Fitting a nanobody to a Kiloniella helix-turn-helix protein

How should a binder cover a surface where greasy side chains sit beside charged ones? Burying hydrocarbon is generally favorable, but a charge stripped of its water needs a partner. That is the problem at this largely helical site on a helix-turn-helix domain-containing protein from Kiloniella. Every structure and outcome here is computed, and none is measured.

Target sequence: MQQKNTPHPVDCYVGKKLRMRRTILGISQAELADQVGISAQQVQKYEAATNRISVSKLWDFSKALNTTTEYFFRGYKD

Starting nanobody: EVQLQASGGGLVQAGGSLRLSCAASGSTLDIVSMAWYRQSPGKERELVAKSKGIRITYADSVKGRFTISNDAAKNTVDLQMNSLKPEDTAVYYCNAEVLRFRGGLFTIPDVWGQGTQVTVSS

Co-folded model of the target and the binder:
Amino acid sequence: MQQKNTPHPVDCYVGKKLRMRRTILGISQAELADQVGISAQQVQKYEAATNRISVSKLWDFSKALNTTTEYFFRGYKD
Amino acid sequence: EVQLQASGGGLVQAGGSLRLSCAASGSTLDIVSMAWYRQSPGKERELVAKSKGIRITYADSVKGRFTISNDAAKNTVDLQMNSLKPEDTAVYYCNAEVLRFRGGLFTIPDVWGQGTQVTVSS
């Protein structure tokens, strides 16, 4: 596997924050997917950072998870 | 440290409305849930309404009359109280569960605000 196929560290961090927030709130991947109009498989890929989250989708996630977009970057060390 | 400030209580006639507001302040707020509880004299504190993500829970006695709403950008939770009854008379308390990272561990401690009196006259 070549390094250019490796997810960006920020995308990995955001995916972990998405999973963390969803899990703490007790929401399944399917429930979150229904809220933002995508498949549960797509949510799984976002959390694993095998797909990158667009800015508009991140906004949708922030509303569905009752937080701000800033949450997903909080604590990231560059 | 997280602090909760509640406001909006008061005296109102039966059938009237009140809006309670609770604001959370402090460094790095990662709020998991916000809720309103109430306590009447001689009774245990009871949950009135709770917001946790997209999930909202109401006590049966207030369904259809009370609405909880929050604003994550402002870290506030409001309770719109319509069609008030004398039985709603109580001290109302704001509660938040806040995610904390401390000593390498995540914890979710409860934070309580000061009570605000709601009195509904017949």

Numbering runs sequentially along each chain, without an antibody scheme. Of the nanobody's three binding loops, CDR1 meets target Arg21, Ile24, Tyr71 and Arg74, CDR2 lies around target Leu25, Gln35 and Ala64, and CDR3 touches target Ile24. Each design modifies the current lead, the best so far.

Problem: What happens in CDR2 with Gly53 to Arg and Arg55 to His?

Solution: The design ranks worse, and the model cannot place it reliably. Gly53 grazes target Leu25, Ala64, Leu65 and Asn66, while Arg55 hydrogen-bonds to the backbone of target Gly26. Crowding at 53 or loss of that bond could be responsible.

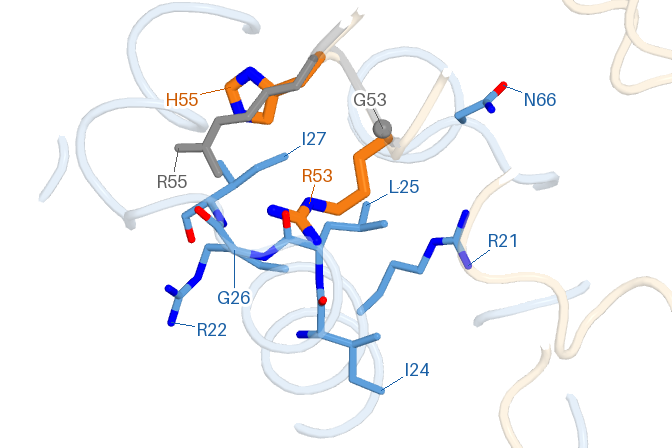
Gly53 to Arg and Arg55 to His, overlaid on the earlier pose near target Leu25, Gly26 and Asn66, with old side chains gray, new ones orange and target residues blue. These views use one predicted model apiece and draw its polar contacts as dashes; the text counts only contacts that most of the models share.

Problem: How does Leu99 to Pro fare in CDR3?

Solution: Predicted binding is weaker. Leucine rests against target Ile24, whereas the proline version has no dependable docked position. Proline restricts the backbone and may distort the loop.

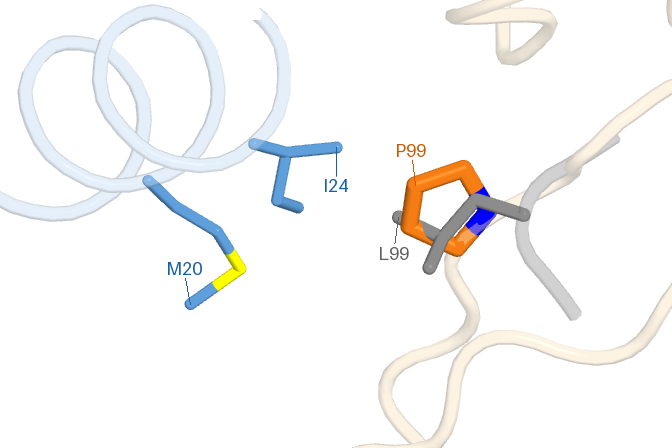
Leu99 to Pro, beside target Met20 and Ile24.

Problem: What does Asp30 to Glu do in CDR1?

Solution: Computed binding goes up, making this the current lead. Both acids form a salt bridge with target Arg21 and lie against target Tyr71, but glutamate also hydrogen-bonds to that tyrosine. Its extra methylene probably supplies the reach to satisfy both partners.

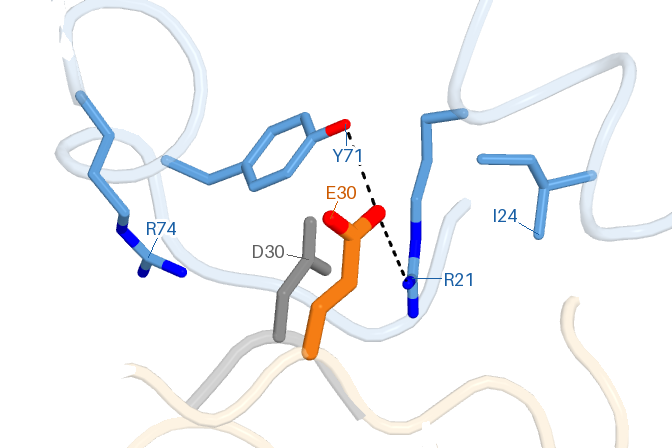
Asp30 to Glu, with target Arg21 and Tyr71.

Problem: What about Thr28 to Gln in CDR1 with Leu99 to Val in CDR3?

Solution: The design ranks far better, and both substitutions carry forward. Gln28 leans on target Arg74, where Thr28 in the preceding lead has no lasting contact. Val99 keeps leucine's contact with target Ile24, and binder Phe106 now joins it. The smaller valine may make room for that ring, though neither substitution can be credited alone.

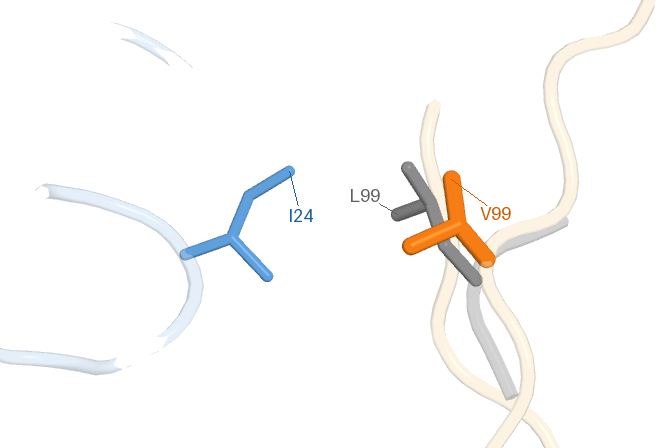
Leu99 to Val, next to target Ile24.

Problem: What follows from Val32 to Ile in CDR1 and Ile54 to Gln in CDR2?

Solution: The pair is expected to hurt. Position 32 still touches target Ile24. Position 54 trades packing against target Gln35 and Ala64 for hydrogen bonds to the backbone of target Lys63 and Ala64. New hydrogen bonds need not be a gain, since they replace bonds to water.

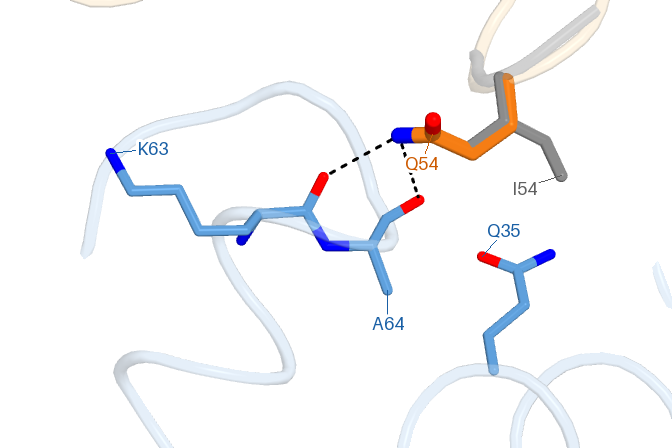
Ile54 to Gln, among target Gln35, Lys63 and Ala64.

Problem: How does CDR2 take Gly53 to Pro with Ile54 to Ser?

Solution: Predicted binding is much weaker, and no convincing complex emerges. In the current lead, Gly53 brushes target Leu25 and Asn66, and Ile54 covers target Gln35 and Ala64. Proline may force an unsuitable turn, while serine offers less packing surface.

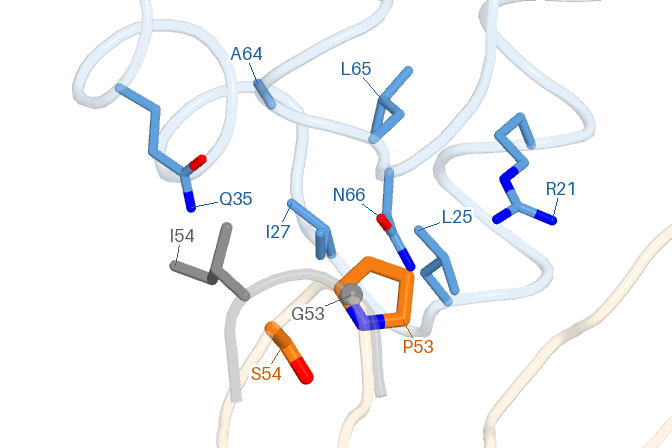
Gly53 to Pro and Ile54 to Ser, overlaid on the earlier pose near target Leu25, Gln35 and Ala64.

Problem: What does Val32 to Ile do by itself?

Solution: It ranks worse. Either residue touches target Ile24, but with isoleucine here, binder Val99 loses its own contact with Ile24. The added carbon may displace a neighbor, and could also account for the earlier result with Gln54.

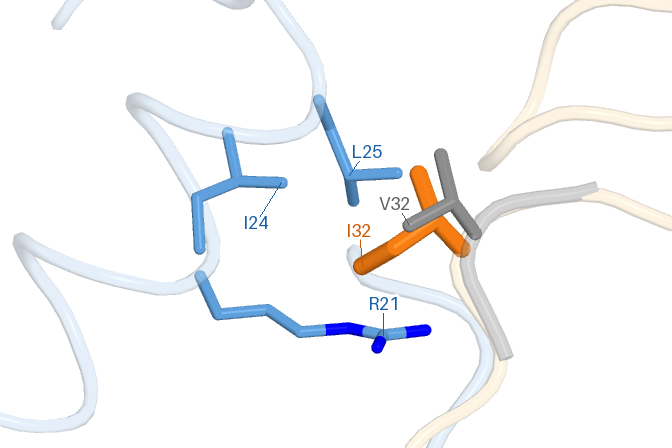
Val32 to Ile, near target Arg21, Ile24 and Leu25.

Problem: And Ile54 to Asn alone, in CDR2?

Solution: Computed binding is about level, so the current lead stays. Asparagine still rests on target Ala64 and turns the packing with target Gln35 into a hydrogen bond. Meanwhile, binder Val32 loses target Ile24, and framework residue Ala72 loses target Asn66. Gains and losses may cancel.

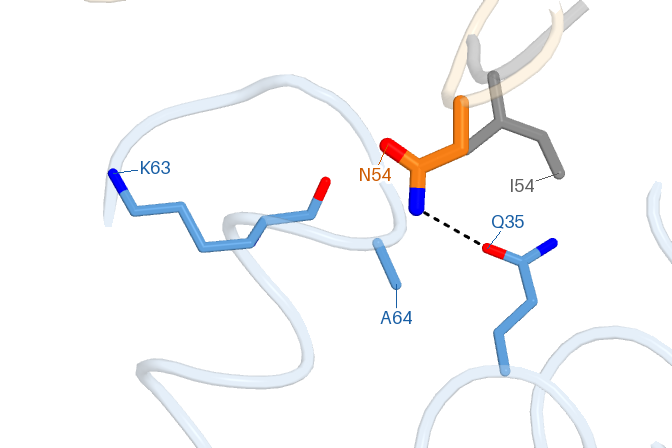
Ile54 to Asn, with target Gln35 and Ala64.

Problem: What comes of Lys52 to Gln plus Gly53 to Phe in CDR2?

Solution: The design is far less likely to bind, by the model. Lys52 normally lies against target Leu25, which Gly53 just skims, but the variant cannot be positioned with confidence. A ring may be too large at 53, although losing the lysine could matter too.

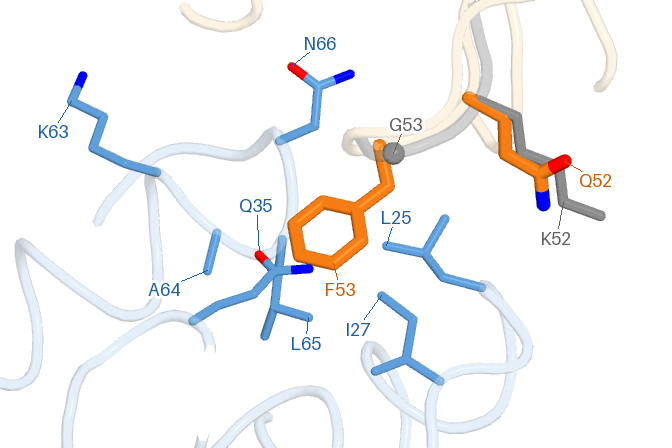
Lys52 to Gln and Gly53 to Phe, overlaid on the earlier pose near target Leu25, Leu65 and Asn66.

Problem: How do Glu30 to Leu in CDR1 and Phe106 to Leu in CDR3 fare together?

Solution: Computed binding goes down sharply. Leu30 touches target Arg21 and Tyr71 but cannot make glutamate's salt bridge or hydrogen bond. Leu106 hardly reaches target Ile24, where the phenyl ring sits in the current lead. Either loss could contribute.

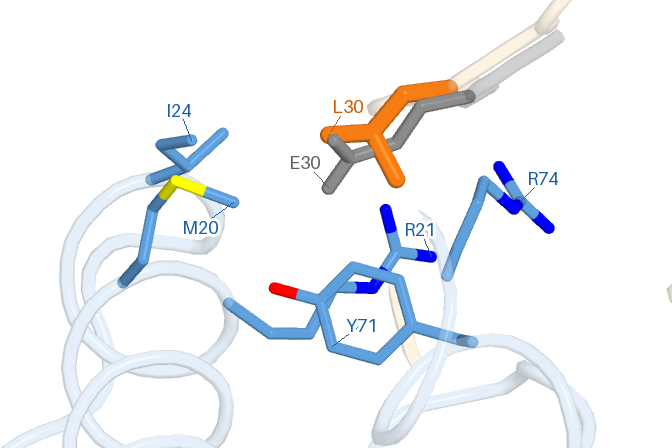
Glu30 to Leu, beside target Arg21 and Tyr71.

Problem: What is the effect of Ile31 to Ala in CDR1?

Solution: The design ranks far worse. The backbone hydrogen bond to target Arg21 survives, so the contacts do not explain the drop. Perhaps the isoleucine side chain supports the loop's shape from within.

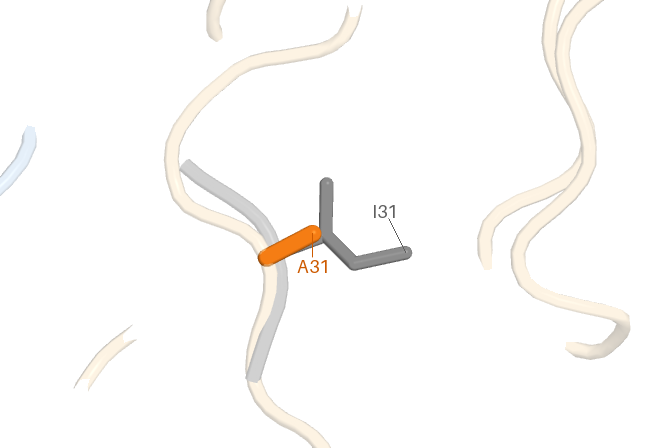
Ile31 to Ala, with no target residue near enough to show.

Problem: What about Gln28 to Met in CDR1 with Gly53 to Ala in CDR2?

Solution: Predicted binding is essentially unchanged, and neither is kept. Met28 gives up glutamine's contact with target Arg74. Ala53 settles against target Leu25 and Leu65, making firmer contact than glycine, and binder Arg55 gains a hydrogen bond to the target Gly26 backbone and a salt bridge with target Glu31. A methyl group apparently fits at 53, though the two effects may offset each other.

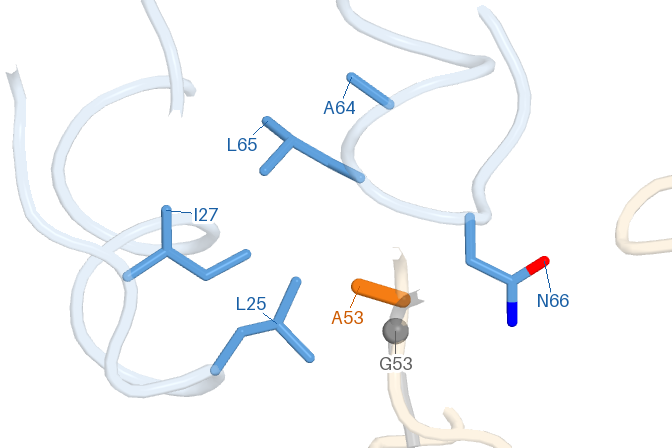
Gly53 to Ala, near target Leu25 and Leu65.

Problem: Where do Glu30 to Trp in CDR1 and Ile54 to Leu in CDR2 take the design?

Solution: It is much less likely to bind, by the model, and has no trustworthy bound arrangement. Tryptophan is bulky and cannot replace glutamate's charge pairing with target Arg21. Leucine might also fit target Gln35 and Ala64 differently from isoleucine.

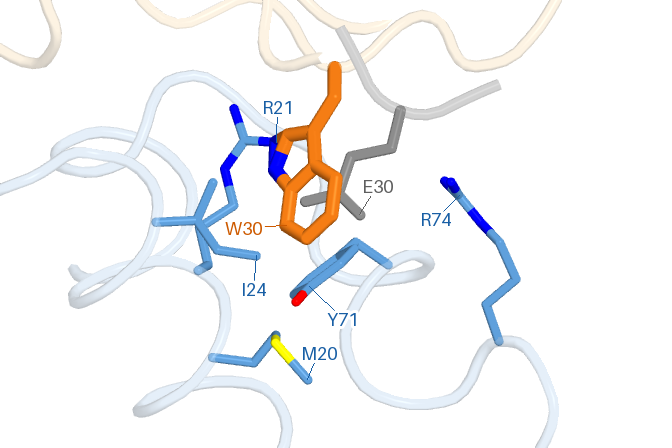
Glu30 to Trp, with target Arg21, Tyr71 and Arg74.

Problem: What happens in CDR3 with Phe106 to Tyr and Asp110 to Glu?

Solution: Predicted binding is stronger, and this becomes the current lead. Tyr106 keeps a ring against target Ile24, while neither acid at 110 holds a consistent target contact. Elsewhere, binder Arg55 gains a salt bridge with target Glu31, and binder Val32 leaves target Ile24. The benefit may be indirect and cannot be assigned to either substitution.

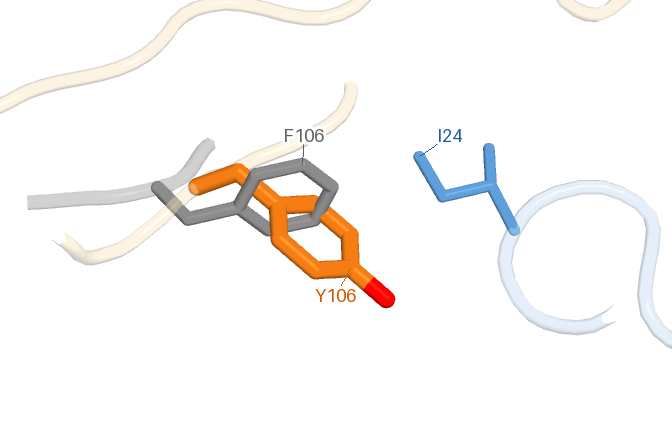
Phe106 to Tyr, beside target Ile24.

Problem: How does Glu30 to Tyr fare in CDR1?

Solution: It is expected to hurt greatly. Tyr30 lies against target Tyr71 and Arg74, but the salt bridge to target Arg21 and the hydrogen bond to Tyr71 disappear. Binder Val32 regains target Ile24, yet packing seems a poor replacement for those polar bonds.

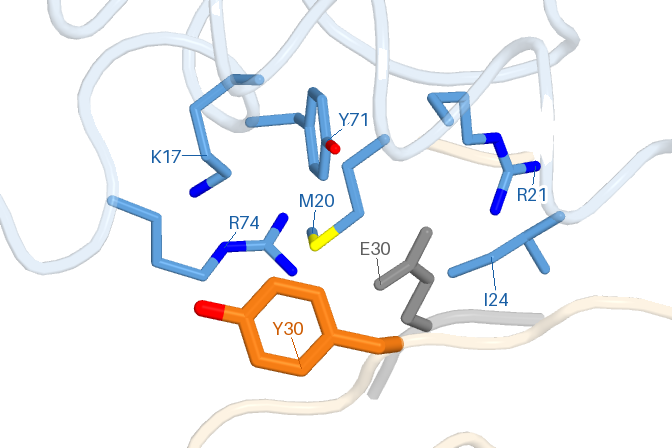
Glu30 to Tyr, among target Arg21, Tyr71 and Arg74.

Problem: What does Tyr106 to Glu do in CDR3?

Solution: Computed binding goes down. Unlike the ring, glutamate scarcely meets target Ile24, and a charge probably suits that greasy side chain poorly. Binder Val32 and Ile108 pick up contact with Ile24, while binder Glu30 loses its packing against target Arg21 and its hydrogen bond to target Tyr71.

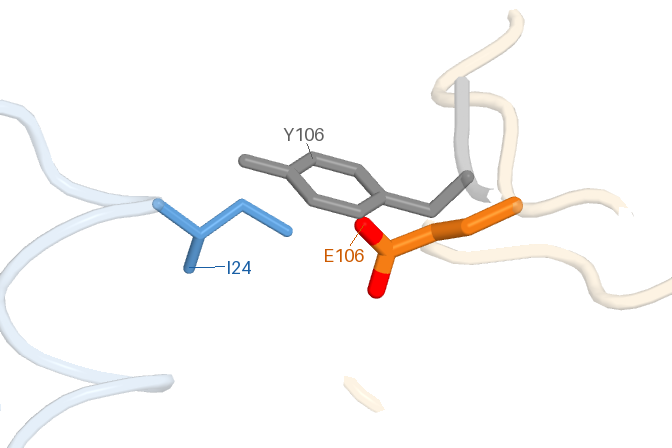
Tyr106 to Glu, next to target Ile24.

The best design overall combines Thr28 to Gln, Asp30 to Glu, Leu99 to Val, Phe106 to Tyr and Asp110 to Glu. It ranks far better than the start, and its interface is predicted with moderate confidence.

Its sequence: EVQLQASGGGLVQAGGSLRLSCAASGSQLEIVSMAWYRQSPGKERELVAKSKGIRITYADSVKGRFTISNDAAKNTVDLQMNSLKPEDTAVYYCNAEVVRFRGGLYTIPEVWGQGTQVTVSS

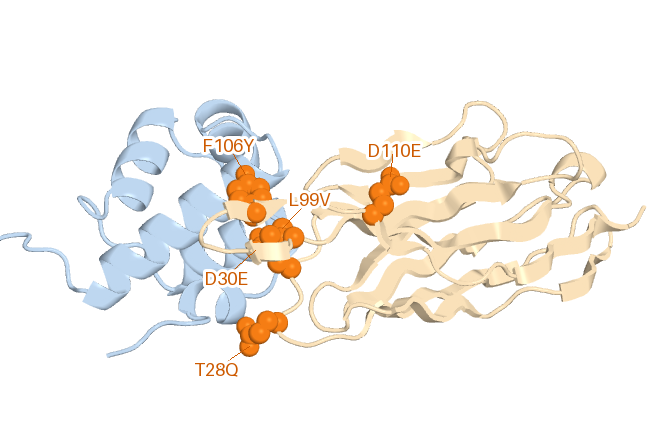
The whole final complex, with the target pale blue, the binder pale orange and side chains that differ from the start as orange spheres.

The predictions favor glutamate at binder position 30, where it reaches both target Arg21 and Tyr71, flanked by backbone hydrogen bonds from Leu29 to target Arg74 and from Ile31 to target Arg21. Around target Ile24, they favor compact valines at 32 and 99 and an aromatic ring at 106, with binder Phe101 covering target Met20. In CDR2, the preferred arrangement puts Lys52 on target Leu25, a small residue at 53, isoleucine or asparagine at 54 against target Gln35 and Ala64, and Arg55 opposite target Glu31. Framework residues Asn70 and Ala72 add contacts around target Asn66.

The predictions argue against replacing the acid at 30 with a greasy or aromatic residue, trimming Ile31, enlarging Val32 or putting an acid at 106. Proline at 99 is also disfavored, as are bulk and proline at 53, although those appear only alongside other substitutions.